The target is a carrier domain-containing protein from Actinomycetes.

Target sequence: MSATTPAPVASSAPWDPRFEQVLRGALRLLSPGDVLAPDTCLSAAGMDSMSTIDTLMQLEDIYEVTFPDDRLTGETFATPGALWAVLGELRAAG

Starting binder sequence: SVDEVVDRVMAMFKEYLERIGEYSEEIEKEFKKIARAMIEKKIKEVDKMGLSDEERREAIESIIIIVMRDLKRMQRERLNQ

Co-folded model of the target and the binder:
């Protein structure tokens, strides 16, 4: 009989707390108790065009990166996992 | 059309300016000229690519994000003078 899988602790995401704080500020339909998962649909959680742009600029400031124009796509901002992956690429290149 | 994309961007930018308390007709007029020039160039480039209708719509949404980011950066720099 399999042991009970340990539940994720407060930070089950691969990203640091600053990234999550920025996203939660943009996701007005996400309750504070909901888990922000790598596959969470950001638009369904309340992200719109204006909050996408606000999120982009906050992340650029915090992580001292600039998203190239060709990464400013619907796929990049579809989920936290996609956005974090692009951000990670930009941080490694810098 | 170019006019429709300009209108969408300027509606968003006006809302942003009002939210931060910096709206004026002079700023709106100045930035509309800037936005139109950027959008015209980008749409002309997109229209030369032979994209499907859906690909073109996706490209337009990306243009809106790019232009809005650039306009907000320009306005932010003005406030920091």
């Amino acid at each position: 009989m399999s042991a009970t899988t340990p539940a994720p602790v407060a930070s089950s995401a691969p990203w640091d707390p600053r990234f999550e704080q920025v996203l939660r500020g943009a996701l007005r339909l996400l309750s504070p108790g909901d888990v922000l998962a790598p596959d969470t649909c950001l638009s369904a959680a309340g992200m719109d065009s204006m909050s996408t742009i606000d999120t982009l600029m906050q992340l650029e400031d915090i992580y001292e990166v600039t998203f190239p124009d060709d990464r400013l796509t619907g796929e990049t901002f579809a989920t936290p996992g996609a956005l974090w992956a692009v951000l990670g690429e930009l941080r490694a290149a810098g | 059309s170019v006019d429709e994309v300009v209108d969408r961007v300027m509606a968003m930018f006006k809302e942003y300016l009002e939210r931060i308390g910096e709206y004026s007709e002079e700023i709106e007029k100045e930035f509309k000229k800037i936005a139109r020039a950027m959008i015209e160039k980008k749409i002309k480039e997109v229209d030369k690519m032979g994209l499907s209708d859906e690909e073109r719509r996706e490209a337009i949404e990306s243009i809106i994000i790019i232009v809005m980011r650039d306009l907000k950066r320009m306005q932010r720099e003005r406030l920091n003078q």

All structures and binding outcomes here are computational predictions from a model, and none has been measured.

## Step 1: positions 16 and 72

Tyr16His + Lys72Tyr is favored by the calculation over the starting design and becomes the running best. On the binder's third helix, Lys72 forms a salt bridge with target Asp54 and lies against target Met57. Tyrosine gives up the bridge but covers both Ile53 and Met57, suggesting that this patch rewards nonpolar contact. Position 16, on the first helix, only grazes target Met50 before and after. Because the changes arrive together, neither can be given the credit.

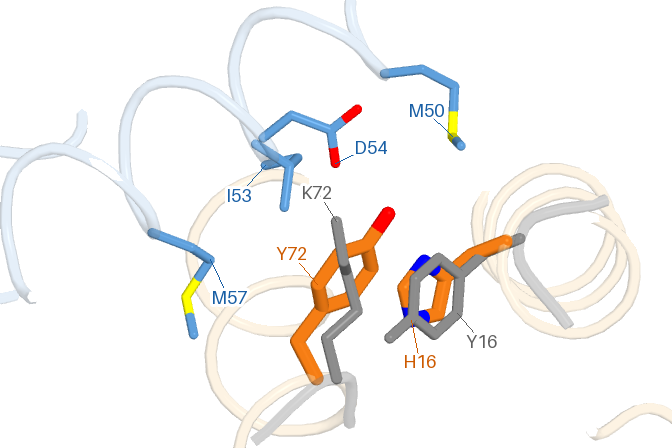
Lys72Tyr + Tyr16His near target Met50, Ile53, Asp54 and Met57, with old side chains in gray, new ones in orange and target residues in blue. In every panel, a dashed line is a polar contact in that particular model; the text goes by what most predictions agree on, which may be fewer bonds.

## Step 2: position 12

The calculation strongly disfavors Met12Phe, so methionine stays. Both side chains reach from the binder's first helix to target Ser49 and Met50. Elsewhere, binder Asp70 now sits near target Asp69, bringing two negative charges together. The unchanged partners at position 12 do not explain the loss, though a rigid ring may fit less comfortably than flexible methionine.

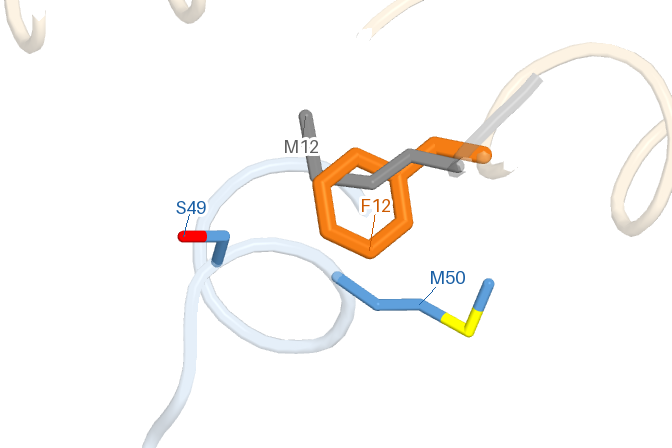
Met12Phe beside target Ser49 and Met50.

## Step 3: position 66

Ile66Leu is heavily disfavored and is dropped. Ile66, on the third helix, rests against target Asp69 and Leu72. With leucine, the model cannot place the binder reliably, so there are no new contacts to interpret. The two residues have the same size but branch at different carbons, which suggests that shape matters here.

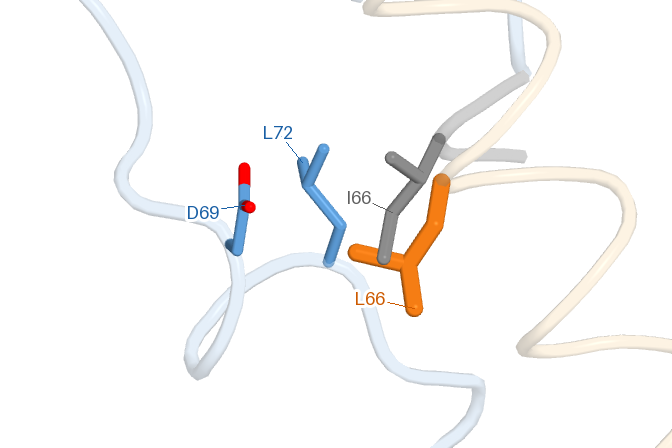
Ile66Leu with target Asp69 and Leu72.

## Step 4: position 65

Ile65Leu is favored, and the running best takes it up. The binder's Ile65 touches target Ile53 and Leu72, and leucine keeps both while adding Thr52. Branching farther from the backbone probably lets it fill this largely nonpolar site better. The same swap thus has opposite outcomes at neighboring positions.

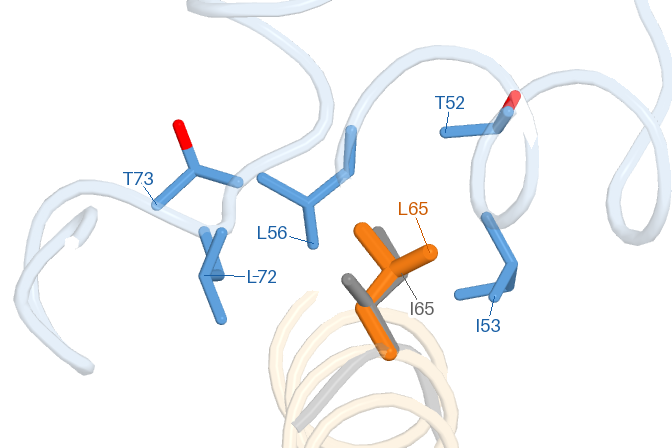
Ile65Leu among target Thr52, Ile53, Leu56, Leu72 and Thr73.

## Step 5: position 69

The calculation favors Arg69His, which is carried forward. From the third helix, arginine touches target Leu56, forms salt bridges with target Glu60 and Asp69, and hydrogen bonds to the backbone of target Phe67. Histidine instead nestles against the target's Leu56, Glu60 and Leu72, with a hydrogen bond to Glu60.

Other contacts shift too. Binder Arg8 and Tyr72 gain hydrogen bonds to target Ser49 and Asp54, respectively, while binder Arg73 loses its salt bridge to Glu60 and binder Asp70 lies near the like-charged target Asp69. A compact ring that both packs and hydrogen bonds may seat the helix well enough to outweigh the lost charge pairs.

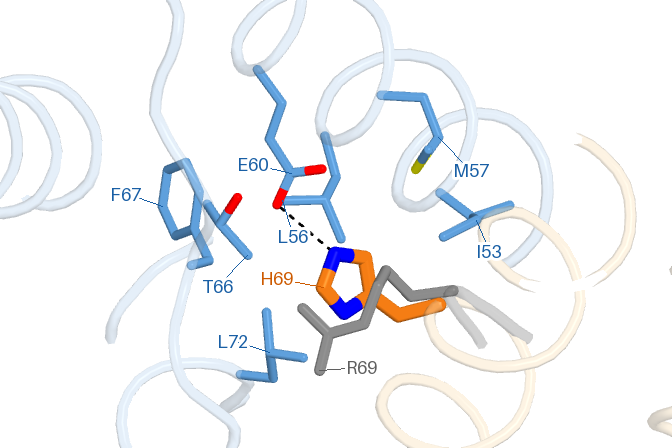
Arg69His with target Ile53, Leu56, Met57, Glu60, Thr66, Phe67 and Leu72.

## Step 6: position 72

Tyr72Ile is favored and gives a new running best, which also retains His16, Leu65 and His69. Tyrosine covers target Ile53 and Met57 and hydrogen bonds to Asp54, whereas isoleucine keeps only Met57. Binder His69 now reaches Met57 as well, and binder Arg76 loses touch with it. A smaller hydrophobic side chain may allow a snugger fit around this methionine, even with fewer partners of its own.

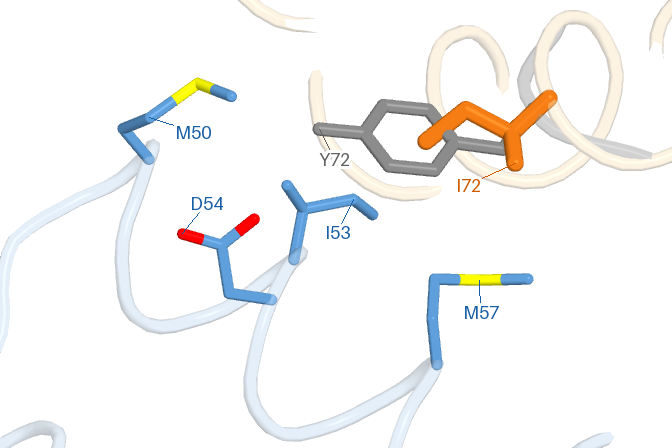
Tyr72Ile near target Met50, Ile53, Asp54 and Met57.

## Step 7: positions 15 and 70

Glu15Gln + Asp70Ala leaves the prediction about level, and neither change is kept. On the first helix, glutamine lies against target Met50 as glutamate does. On the third, alanine removes the negative charge near target Asp69 and makes no lasting contact. That repulsion seems to cost little, although the paired changes could mask each other.

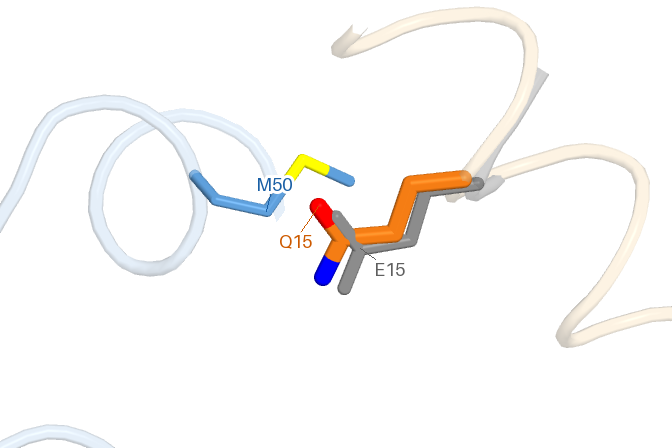
Glu15Gln beside target Met50.

## Step 8: position 72

Ile72Ser is strongly disfavored by the calculation, so isoleucine remains. Serine still touches target Met57, but binder His69 no longer does. A small polar side chain offers little surface to bury against methionine. Together with step 6, this suggests that the position needs hydrophobic bulk of moderate size.

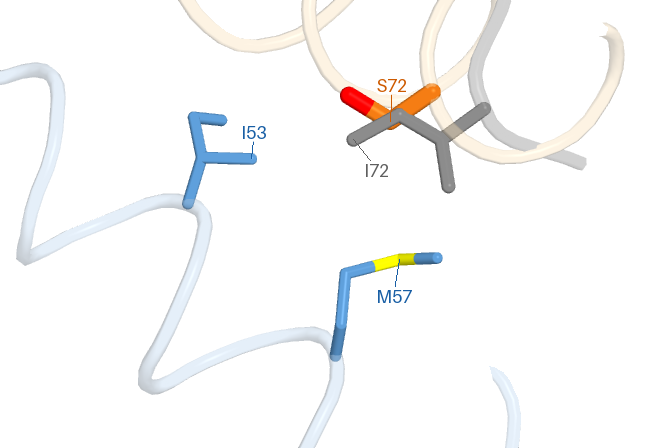
Ile72Ser with target Ile53 and Met57.

## Step 9: position 57

Arg57Ala is neither favored nor disfavored, and the running best stands. This binder residue, early in the third helix, has no persistent contact with the target as either arginine or alanine. Its distance from the interface probably explains why removing a long, charged side chain matters so little.

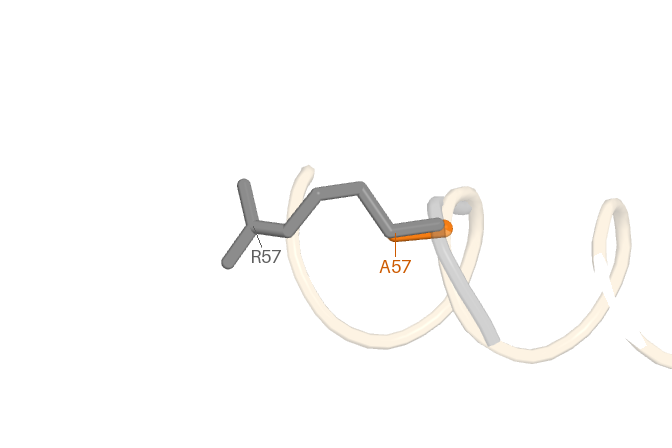
Arg57Ala, with no target residue near enough to be drawn.

## Step 10: position 73

The calculation is indifferent to Arg73Tyr, which is not adopted. By now the binder's Arg73 only skims target Met57 and Thr66. Tyrosine settles against Met57 and Glu60 and hydrogen bonds to the latter. These contacts bring no clear predicted gain, perhaps because binder His69 already engages both residues.

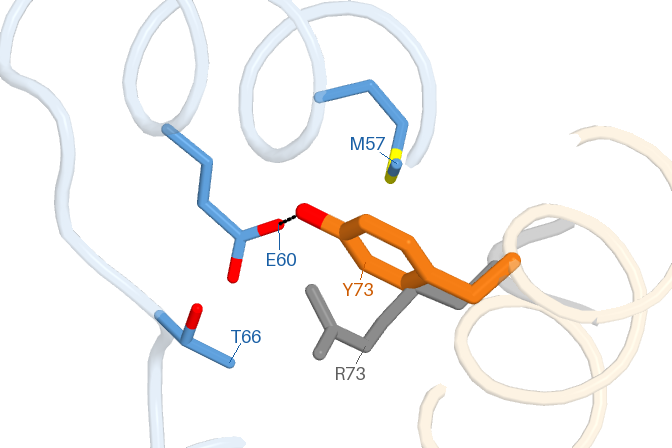
Arg73Tyr near target Met57, Glu60 and Thr66.

## Step 11: position 12

Met12Pro is sharply disfavored and is discarded. Proline keeps the contact with target Met50 but loses Ser49, while binder Glu15 comes away from Met50 and binder His69 from Met57. Proline lacks the backbone NH that a helix uses for hydrogen bonding, so it may distort the first helix and unsettle the wider interface. Neither rigid replacement has matched methionine here.

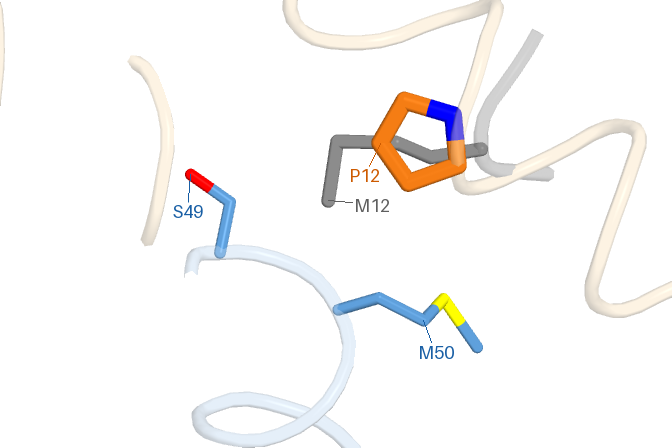
Met12Pro beside target Ser49 and Met50.

## Step 12: position 15

With Glu15Trp, the calculation shows no real preference, and glutamate stays. The large indole ring leans on target Met50, just as glutamate does, and finds no further partner. Extra hydrophobic surface at this point on the binder's first helix appears to add little.

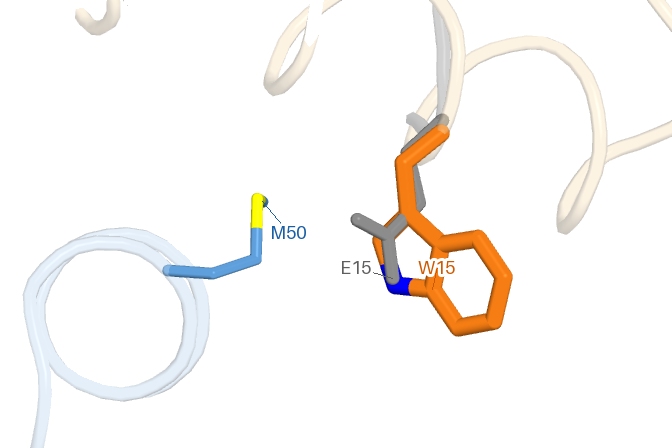
Glu15Trp next to target Met50.

## Step 13: position 61

Glu61Tyr comes out about even with the running best and is left out. The binder's Glu61, on the third helix, just brushes target Ser49. Tyrosine hydrogen bonds to target Thr52 and rests against Gly74. The new contacts do not explain the flat result, though a hydrogen bond that merely replaces one to water often gains little.

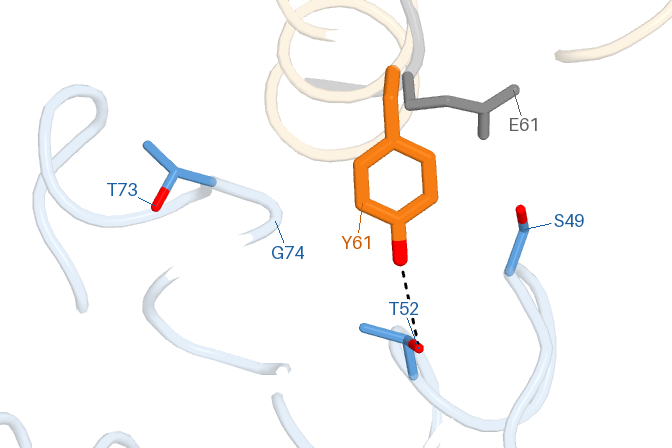
Glu61Tyr with target Ser49, Thr52, Thr73 and Gly74.

## Step 14: position 62

Ser62Thr makes little difference to the calculation, and serine is retained. From the third helix, Ser62 hydrogen bonds to the backbone of target Leu72, in a loop. Threonine loses that bond and makes only faint contact with Leu72 and Thr73. The bond therefore seems dispensable, at least with this similar replacement.

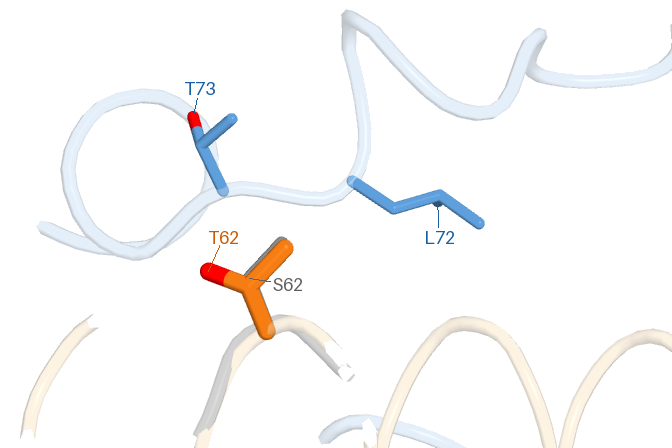
Ser62Thr beside target Leu72 and Thr73.

## Step 15: position 15

The calculation neither favors nor disfavors Glu15Asp, so the running best is unchanged. Aspartate keeps the charge but is a carbon shorter, and it scarcely reaches target Met50, against which glutamate packs. Along with the glutamine and tryptophan results, this suggests that the binder depends little on this contact.

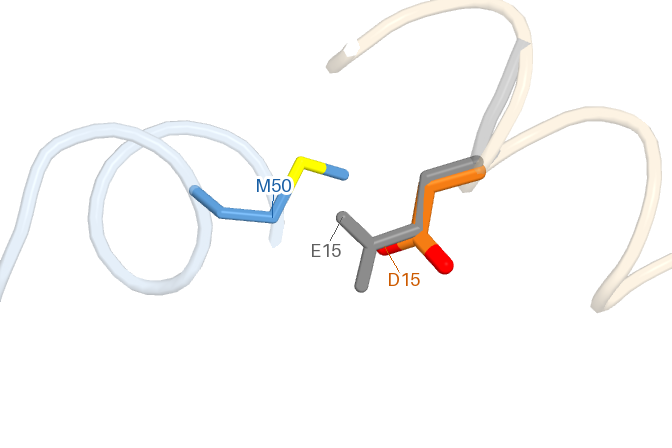
Glu15Asp near target Met50.

## Step 16: position 42

Lys42Ile has no clear effect on the prediction and is not kept. Lys42, on the binder's second helix, forms a salt bridge with target Asp69 in the starting design but hardly reaches it in the running best. Isoleucine makes no consistent target contact, and there was probably little left to lose.

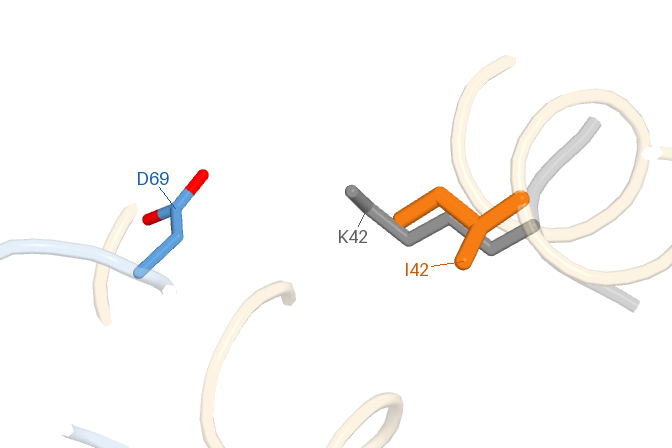
Lys42Ile with target Asp69.

## The overall best design

The best design is the one reached in step 6, Tyr16His + Ile65Leu + Arg69His + Lys72Ile. The calculation strongly favors it over the start and predicts its interface with confidence.

Final binder sequence: SVDEVVDRVMAMFKEHLERIGEYSEEIEKEFKKIARAMIEKKIKEVDKMGLSDEERREAIESIILIVMHDLIRMQRERLNQ

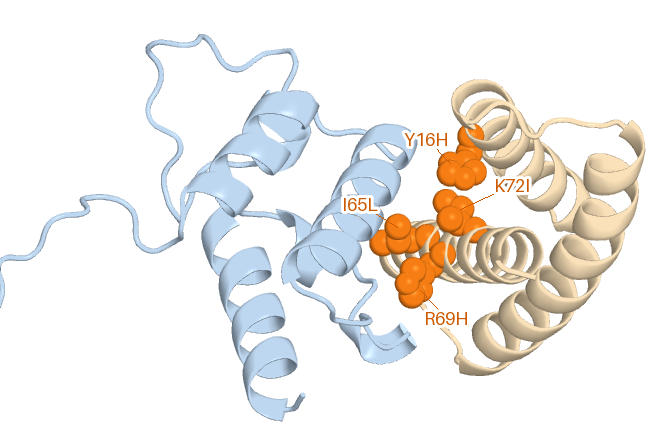
The whole final complex, with the target in pale blue, the binder in pale orange and side chains that differ from the start as orange spheres.

## What this target wants from a binder

The predictions favor a well-fitted, largely nonpolar face on the binder's third helix. Position 65 does better with leucine, which in the final design meets target Thr52, Ile53, Leu72 and Phe77. Position 66 prefers isoleucine against target Asp69 and Leu72. Position 69 suits histidine, which packs among target Leu56, Met57 and Leu72 and hydrogen bonds to Glu60. Position 72 wants a medium-sized hydrophobic residue, such as isoleucine, on target Met57. On the first helix, flexible Met12 is the preferred partner for target Ser49 and Met50.

Binder Met68 also touches target Ile53, Arg8 hydrogen bonds to target Ser49, and Arg19 and Arg76 form salt bridges with target Asp54 and Asp61, respectively. None of these was changed, so their importance is untested. The contribution of binder His16 was never isolated.

The predictions argue against phenylalanine or proline at binder position 12, leucine at 66 and serine at 72. The changes tried at 15, 42, 57, 61, 62, 70 and 73 bring no clear benefit, even when they add contacts. For this target, the calculation appears to favor a close fit at the central positions over a greater number of salt bridges or hydrogen bonds.